A glutamate juts from a helix of our target, Arabidopsis thaliana mitochondrial branched-chain-amino-acid aminotransferase 1 (BCAT1), and faces the CDR2 loop of a 117-residue nanobody. What should a binder offer this residue and its neighbours?

Target sequence: KIWGFRMHGTKAAASVVEEHVSGAEREDEEYADVDWDNLGFSLVRTDFMFATKSCRDGNFEQGYLSRYGNIELNPAAGILNYGQGLIEGMKAYRGEDGRVLLFRPELNAMRMKIGAERMCMHSPSVHQFIEGVKQTVLANRRWVPPPGKGSLYLRPLLFGSGASLGVAAASEYTFLVFGSPVQNYFKEGTAALNLYVEEVIPRAYLGGTGGVKAISNYGPVLEVMRRAKSRGFSDVLYLDADTGKNIEEVSAANIFLVKGNTIVTPATSGTILGGITRKSIIEIALDLGYKVEERSVPVEELKEAEEVFCTGTAAGVASVGSITFKNTRTEYKVGDGIVTQQLRSILVGIQTGSIQDTKDWVLQIA

Starting nanobody: EVQLLESGGGEVQPGGSLRLSCAASGFTFSYADINWYRQAPGKQREWVSTIYSSWSTVYAESVEGRFTISRDNAKNTLYLQMSSLRAEDTAVYYCAAGQDRWRVDHWGQGTLVTVKP

Computed backbone of the complex, before any changes:
């Protein structure tokens, strides 16, 4: 991973403190010493991370791998003072045939570039982004779970690391990639989710940052999510800020309704994150002959749906068992033999290589 | 530096056919979803069709069954095959790229299609 300060003269805007781990434990192991059957979505430290920083002209240096470790930041760094940062989320999969696969990594790269433009940040090129991710996965190959035991979650992270006291774009940016083996994003695991409709606090508004994956979008959802969880719900479903009448998305996932042969999802319109899983599910559904509607979706339409599911890189395709709106609980079909499961199975099959990738979505890196 | 250049417009009788092309440069075409839009005189620009990087396609209801969108990634070119043309299809047709069909970052200059009654 990134070599730390003073020991190697490492050039990251944030100085990475090098951590040393016994070489004998890490050499030639096919798999790390992890209980692969009990993974959730908690951080598990891996061996290496990738780092680079912007040059004066806004271009990024080649970058390098370092041992996973802490970073140092100037107290006046833009990320710490003004929230100038973006995240991405993606997974590496191990197929039954031993391949190590990435799913549509160019879409993550493009999304970071779009978010960087919105946040007045320099961004690595698509090539640099993908190369950094590849290096991270290869260096952490023993942390990619065995087939069927989860995935290596990858966190590309871009932030203003240059120091400034004024409200201004940072003078320097740091791009990092690290990973953690994961399985279940929701504590319900494969069980269906129960959502509560949040009527007061919107997740996003027109002119805000809800359409990009800005770090600052996620702090504000914590209070709302905590209140819902204390009442026994899995998460909340937000309504649009403009009218309060149309559904938008869950805290960190997009939402879909199934109505017969029609699959409906709220249009992204600038307030909803353009999820890569969302986009992929739309494309899969179209190929299967479903009608797909991307539009405003009145909250009342929830009563008309046969199935509801959420999509996200972390969550995958997660069934919703119920949604509560104004003290009315609506229940949805779950389990095997439903549209949600059909779509999930195809997506996971492509991601893991068990279904032929006719769409050029999969990048083999090992 | 993104460029989108439409061609193939012209006059046609009702029921006729035309094929529009859009040459693209300045971005990695094979990664992109690309769109056709149109703008009739006095109306707002409206979405016509999208072809995803996966080759999946989607159409506005008004053109479904009559128009076919396609792409040639080797030539960085998008196509729209229009058939069974009607007077209401008269419009300037635009090639467009962006985050999605609601958030277009780049437009072509357009090519005029006129369907004469």
């Amino acid at each position: 991973k990134i070599w730390g300060f003073r020991m190697h003269g490492t050039k990251a805007a944030a100085s990475v403190v090098e951590e040393h781990v016994s070489g004998a434990e890490r050499e030639d192991e096919e798999y790390a010493d992890v209980d692969w059957d009990n993974l959730g979505f908690s951080l598990v430290r891996t061996d290496f991370m990738f780092a680079t920083k912007s040059c004066r002209d806004g271009n990024f240096e080649q970058g390098y791998l370092s041992r996973y470790g802490n970073i140092e930041l100037n107290p006046a760094a833009g990320i710490l003072n003004y929230g100038q940062g973006l995240i991405e989320g993606m997974k590496a999969y191990r197929g039954e045939d031993g391949r190590v696969l990435l799913f549509r990594p160019e879409l993550n790269a493009m999304r970071m570039k779009i978010g960087a433009e919105r946040m007045c940040m320099h961004s690595p090129s698509v090539h640099q982004f993908i190369e950094g991710v590849k290096q991270t996965v290869l260096a952490n190959r023993r942390w990619v779970p065995p087939p069927g035991k989860g995935s290596l979650y990858l966190r590309p992270l871009l932030f203003g690391s240059g120091a400034s006291l004024g409200v201004a774009a940072a003078s320097e940016y740091t791009f990092l990639v690290f990973g953690s083996p994961v399985q279940n994003y929701f504590k319900e695991g494969t069980a269906a989710l129960n959502l509560y409709v949040e009527e007061v606090i919107p997740r996003a508004y027109l002119g805000g940052t809800g359409g990009v994956k800005a770090i600052s979008n996620y702090g504000p959802v914590l209070e709302v999510m905590r209140r819902a969880k204390s009442r026994g719900f899995s998460d909340v479903l937000y309504l649009d800020a403009d009218t309060g009448k149309n559904i938008e998305e869950v805290s960190a996932a997009n939402i879909f309704l199934v109505k017969g042969n029609t699959i409906v999802t709220p249009a992204t319109s600038g307030t909803i994150l353009g999820g890569i899983t969302r986009k992929s599910i739309i494309e899969i559904a179209l190929d299967l002959g479903y009608k797909v509607e991307e539009r405003s979706v009145p909250v009342e339409e929830l009563k008309e749906a046969e199935e509801v599911f959420c999509t996200g890189t972390a969550a995958g395709v997660a069934s919703v068992g119920s949604i509560t709106f104004k003290n009315t609980r609506t229940e949805y079909k779950v389990g095997d033999g439903i549209v949600t499961q059909q779509l999930r199975s195809i997506l996971v099959g492509i991601q893991t290589g068990s279904i032929q990738d006719t769409k050029d979505w999969v990048l083999q890196i090992a | 530096e993104v460029q989108l250049l439409e061609s193939g417009g012209g006059e046609v009788q009702p029921g006729g056919s035309l094929r529009l092309s859009c040459a693209a440069s300045g971005f990695t075409f094979s990664y992109a979803d690309i769109n056709w839009y149109r703008q009739a005189p006095g109306k707002q620009r409206e979405w016509v069709s999208t072809i995803y990087s996966s080759w999946s396609t989607v159409y506005a209801e008004s053109v479904e069954g009559r128009f076919t969108i396609s792409r040639d990634n080797a030539k960085n070119t998008l196509y729209l095959q229009m058939s069974s043309l009607r007077a209401e299809d008269t419009a300037v047709y635009y090639c467009a790229a962006g985050q999605d069909r609601w958030r277009v970052d780049h437009w072509g200059q357009g090519t005029l299609v006129t369907v004469k009654p």

Every structure and binding outcome here is a computer prediction, with nothing measured. Numbering runs sequentially along each chain and follows no antibody scheme. All mutations are in the binder, and each mutant is compared with the current lead, initially the starting nanobody.

## Leucine at 58

Val58, in the binder's CDR2, rests against the target's Leu286. If we swap in Val58Leu, does the binder hold onto the target any differently?

Prediction: Yes, it loses much of its hold. No reliable bound arrangement emerges, so we can only guess that the longer greasy side chain fits poorly. We keep valine.

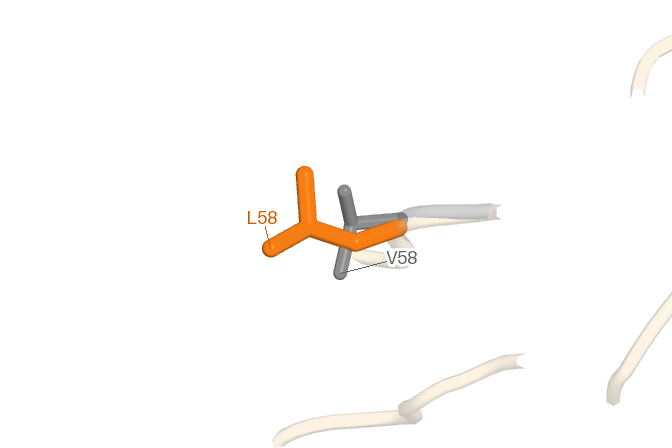
Val58Leu, with the old binder laid onto the new pose: the old side chain is gray, the new one orange, and no target residue (otherwise blue) is close enough to draw. The close-ups each come from a single predicted structure, whose polar contacts are dashed; some don't hold up in repeat predictions, and the text doesn't count them.

## Asparagine at 58

Now a polar amide replaces that same valine beside target Leu286. How does Val58Asn change affinity for the target?

Prediction: It probably raises it. Asn58 keeps the leucine contact and hydrogen-bonds to the backbone of target Val292, while binder Tyr52 gains a bond to target Glu294. An exposed strand backbone plausibly rewards an amide, which can bond where valine and leucine side chains cannot. This becomes the current lead.

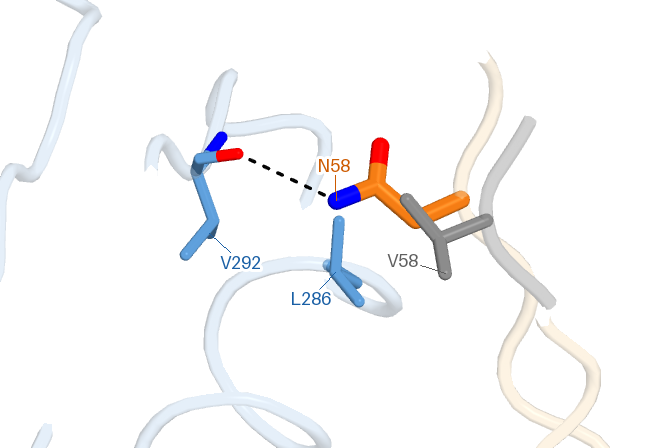
Val58Asn with target Leu286 and Val292.

## Positions 33 and 54

In CDR1, Asp33 forms a salt bridge with target Lys279. In CDR2, Ser54 hydrogen-bonds to our opening glutamate, target Glu283, and lies against target Lys359 and Trp361. How do Asp33Ser and Ser54Gln alter the way the binder recognises the target?

Prediction: Recognition worsens sharply, and the binder cannot be placed with confidence. Lost charge, added bulk or both could be responsible. Neither mutation is kept.

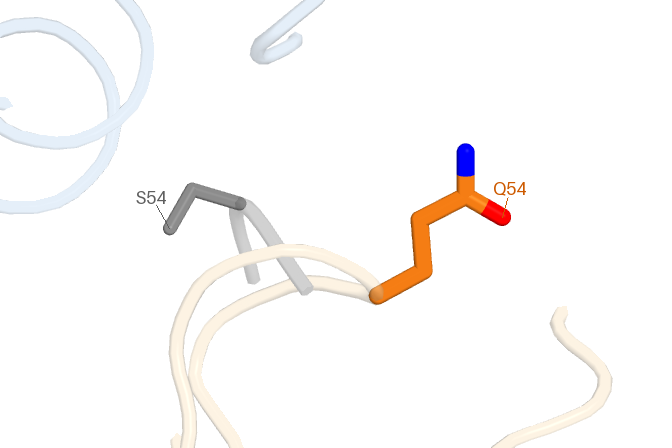
Ser54Gln, with the old binder laid onto the new pose and no target residue within drawing range.

## Positions 54 and 56

Binder Ser54 and Ser56 both hydrogen-bond to target Glu283, and Ser56 also bonds to target Asp287 and Lys359. If we swap in Ser54Asn and Ser56Asn, does the binder hold on any differently?

Prediction: Yes, its hold is far weaker, with no convincing docking. Asparagine is still polar, so size or geometry is the likelier problem, at either position or both. The serines stay.

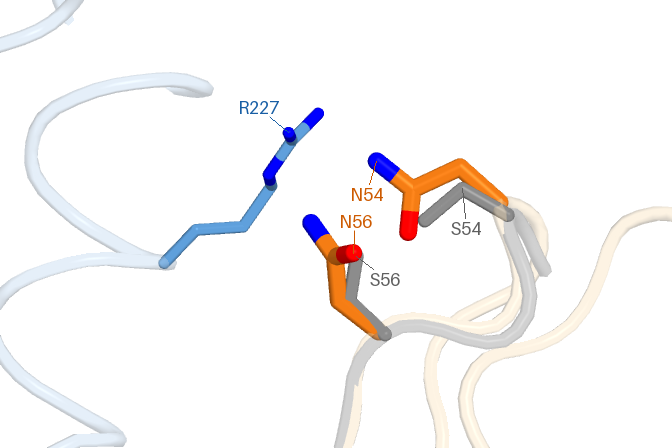
Ser54Asn and Ser56Asn with target Arg227, the old binder overlaid on the new pose.

## Positions 52 and 102

Tyr52 in CDR2 lies along target Ile282, Glu283 and Leu286 and bonds to Glu294. Trp102 in CDR3 covers target Ala267 and Glu294. How do Tyr52His and Trp102Ser change affinity?

Prediction: They probably lower it. His52 retains only target Glu283, and Ser102 merely grazes the target loop from Ala267 to Ser269. Shrinking the aromatics seems to cost more than new contacts from binder Ser56 and Asp100 repay, though we cannot apportion the loss. The current lead stands.

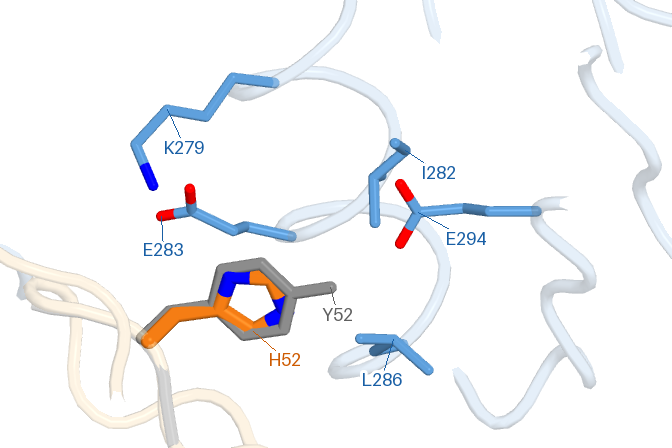
Tyr52His with target Lys279, Ile282, Glu283, Leu286 and Glu294.

## Glutamate at 53

In the current lead, Ser53 of CDR2 just brushes target Arg104. How does Ser53Glu alter recognition?

Prediction: Recognition becomes much worse, and no dependable complex forms. You might expect a salt bridge to the arginine, but a long acid may crowd this loop or be repelled by the target's nearby acids. Serine remains.

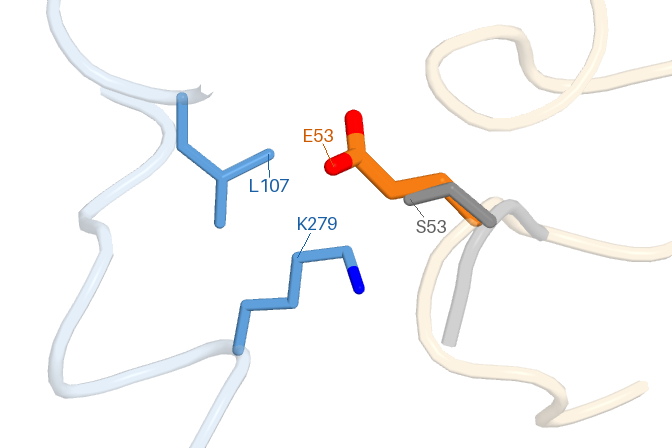
Ser53Glu with target Leu107 and Lys279, the old binder overlaid on the new pose.

## Leucine at 33

This mutant changes only binder Asp33, the partner of target Lys279. If we swap in Asp33Leu, does the binder's hold change?

Prediction: Yes, it largely loses hold, with no trustworthy placement. Leucine resembles aspartate in shape but has no charge, which suggests that the salt bridge matters. We retain aspartate.

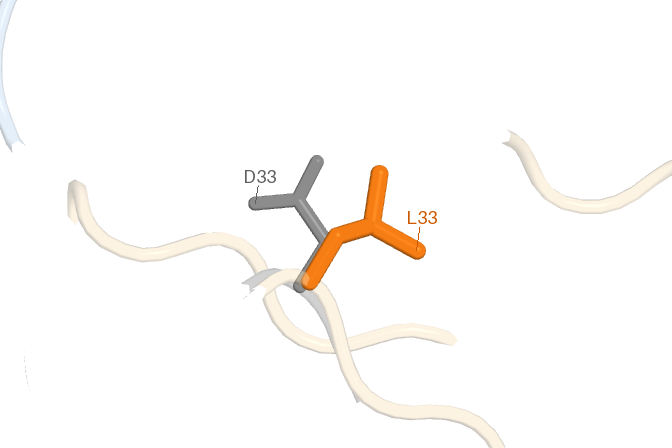
Asp33Leu, with the old binder laid onto the new pose and no target residue near enough to show.

## Positions 54 and 103

Binder Ser54 sits among target Glu283, Lys359 and Trp361, while Arg103 in CDR3 touches target Ser269. How do Ser54Gly and Arg103Gln change affinity?

Prediction: They probably raise it. Gly54 bonds through its backbone to target Glu283 and Lys359, and binder Trp55 and Ser56 gain bonds to that glutamate too. Gln103 touches target Ser269 and Gly270. Glycine may let the loop wrap the carboxylate more closely, but its effect is not separated from the glutamine's. Both mutations enter the current lead.

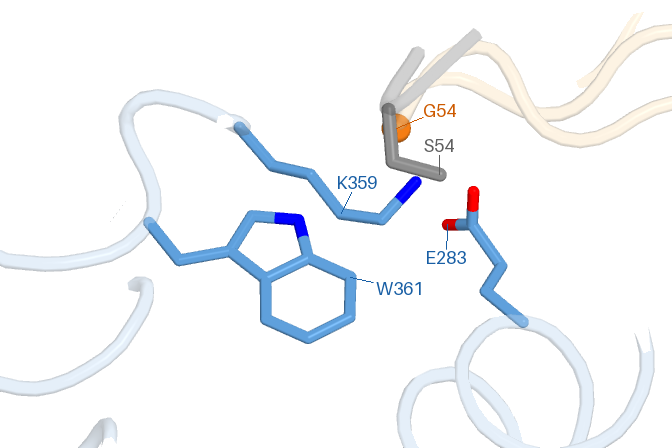
Ser54Gly with target Glu283, Lys359 and Trp361.

## Glutamine at 54

Binder Gly54 meets target Glu283 and Lys359 using backbone alone. How does Gly54Gln alter the way the binder recognises the target?

Prediction: Recognition worsens greatly, leaving no credible bound structure. The turn probably lacks room for a long side chain, consistent with the earlier pairs that put glutamine or asparagine here. Glycine stays.

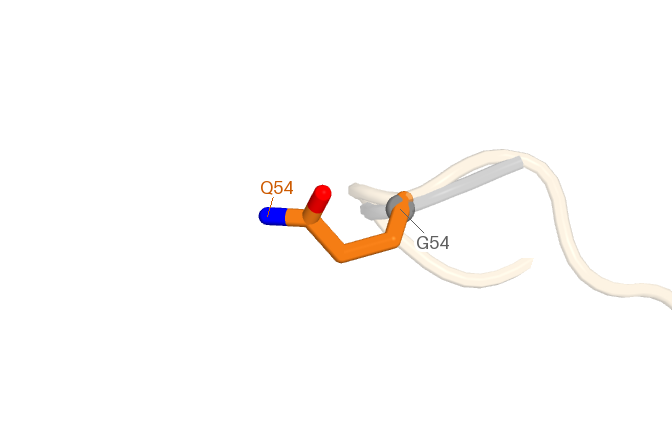
Gly54Gln, with the old binder overlaid on the new pose and no target residue in drawing range.

## Histidine at 99

Gln99 in CDR3 bonds through its backbone to target Lys279. If we swap in Gln99His, does the binder hold on any differently?

Prediction: Not really; about the same as before. His99 loses that bond and only skims target Ile114. Binder Arg101 gains a salt bridge to target Glu117, among other new contacts, while binder Gln103 leaves its partners. Gains and losses may cancel, and we keep glutamine.

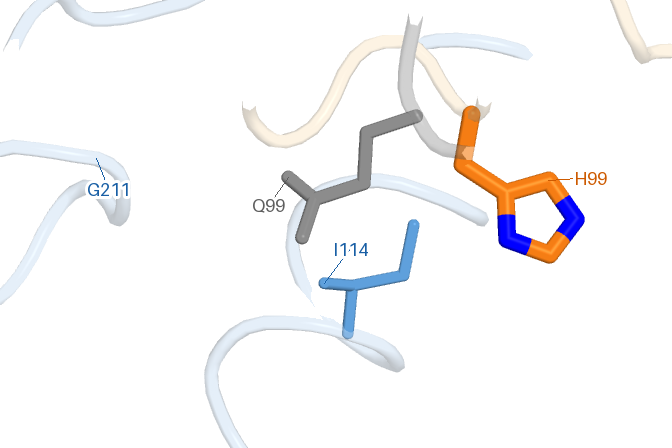
Gln99His with target Ile114 and Gly211.

## Tyrosine at 99

Take binder Gln99 again, with its backbone bond to target Lys279. How does Gln99Tyr change affinity?

Prediction: It probably raises it. Tyr99 preserves the bond and nestles among target Leu107, Met110, Arg111, Ile114, Gly274 and Lys279, also hydrogen-bonding to the Gly274 backbone. The ring appears to fill a largely greasy pocket, with its hydroxyl reaching farther than histidine can. Although binder Gln103 again loses its contacts, this becomes the current lead.

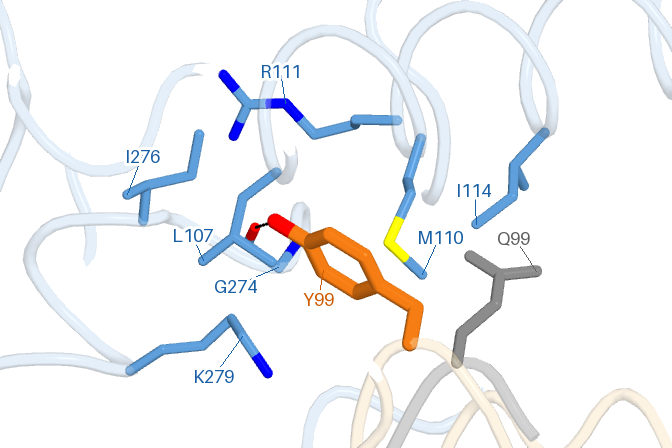
Gln99Tyr with target Leu107, Met110, Arg111, Ile114, Gly274, Ile276 and Lys279.

## Positions 32 and 58

Ala32 in CDR1 has no lasting target contact, and binder Asn58 engages target Leu286 and the Val292 backbone. How do Ala32Trp and Asn58Val alter recognition?

Prediction: Recognition worsens. Trp32 reaches target Met110, but Val58 gives up the backbone bond. Binder Asp100 pairs with target Arg278 yet approaches the like charge of target Glu294. Our earlier comparison at 58 makes valine a suspect, while tryptophan's own effect is unknown. Neither is kept.

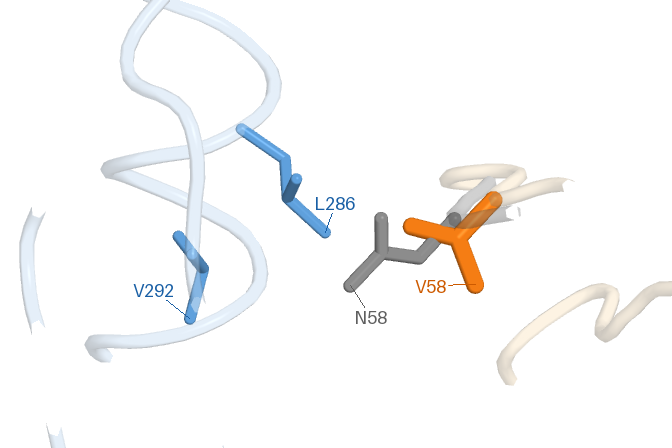
Asn58Val with target Leu286 and Val292.

## Leucine at 52

Binder Tyr52 spans target Ile282, Glu283 and Leu286 and hydrogen-bonds to Glu294. If we swap in Tyr52Leu, does the hold change?

Prediction: Yes, it weakens drastically, and the binder's position becomes uncertain. Greasiness alone seems insufficient, since leucine offers neither the flat ring nor the hydroxyl. Tyrosine stays.

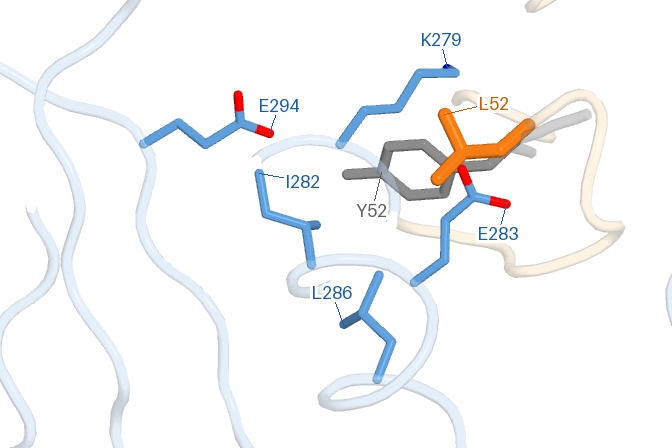
Tyr52Leu with target Lys279, Ile282, Glu283, Leu286 and Glu294.

## Tyrosine at 54, lysine at 56

Binder Gly54 and Ser56 both bond to target Glu283 and Lys359, and Ser56 also to target Asp287. How do Gly54Tyr and Ser56Lys change affinity?

Prediction: They probably lower it a great deal, and no clear binding mode appears. Lysine might suit the target's acids in charge, but either large side chain could prise this snug loop away. The current lead is unchanged.

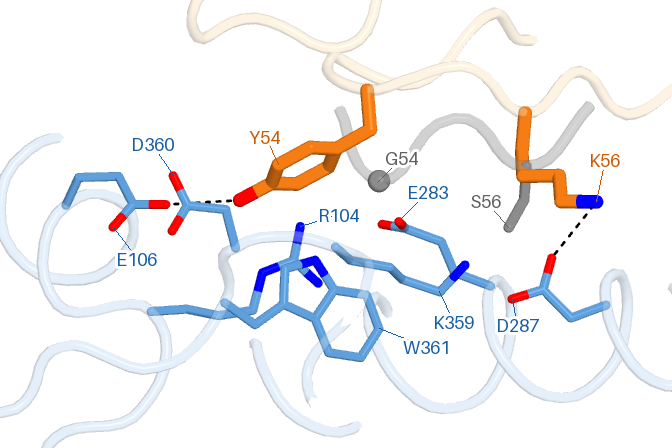
Gly54Tyr and Ser56Lys with target residues including Glu283, Asp287, Lys359 and Trp361.

## Positions 32 and 55

Binder Ala32 still lacks a steady partner, and Trp55 in CDR2 leans on target Lys359. How do Ala32Tyr and Trp55Gly alter recognition?

Prediction: Recognition improves. Tyr32 settles against target Met110, and the Gly55 backbone bonds to target Glu283. Added packing, a more pliable turn or both may explain it. Both mutations join the current lead.

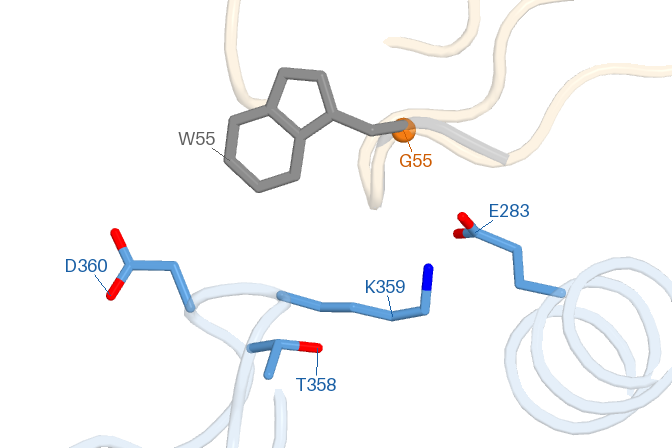
Trp55Gly with target Glu283, Thr358, Lys359 and Asp360.

## Arginine at 31

Tyr31 in CDR1 lies against target Glu106 and Met110. If we swap in Tyr31Arg, does the binder hold on any differently?

Prediction: Not really; much as before. Arg31 touches the same residues plus target Val126, without a salt bridge to Glu106. Binder Arg101 gains a bond to the target's Glu294 backbone, while binder Tyr99 slips off Met110. Either long side chain apparently serves, and we keep tyrosine.

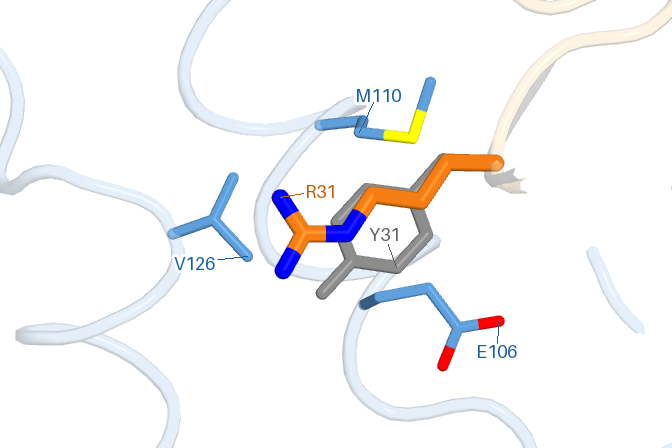
Tyr31Arg with target Glu106, Met110 and Val126.

## What does this target want?

The best design of the series carries Ala32Tyr, Ser54Gly, Trp55Gly, Val58Asn, Gln99Tyr and Arg103Gln. It is predicted to bind far better than the start, with a confidently modelled interface.

Its sequence: EVQLLESGGGEVQPGGSLRLSCAASGFTFSYYDINWYRQAPGKQREWVSTIYSGGSTNYAESVEGRFTISRDNAKNTLYLQMSSLRAEDTAVYYCAAGYDRWQVDHWGQGTLVTVKP

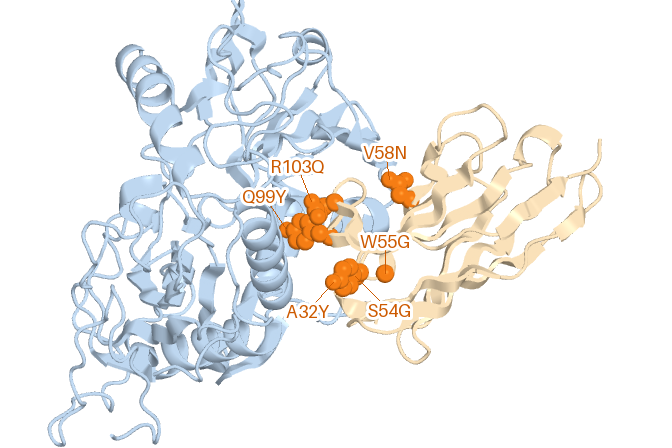
The whole final complex, target pale blue and binder pale orange, with side chains that differ from the start as orange spheres.

The predictions favor a binder built around the target helix bearing Lys279 and Glu283. They favor an acid at binder position 33 for the lysine, and a compact Ser53, Gly54, Gly55, Ser56 turn that presents backbone to the glutamate. Around these, they favor tyrosine at 52 across the helix, an amide at 58 for the target's Val292 backbone, and tyrosine at 99 for the pocket beside target Met110 and Ile114.

Support for aromatics at binder positions 32 and 102, and for each glycine over the starting residue, comes only from paired mutations, while position 31 accepts tyrosine or arginine. For predicted affinity, avoid losing the charge at 33, putting leucine at 52 or 58, or adding bulk at 53, 54 and probably 56.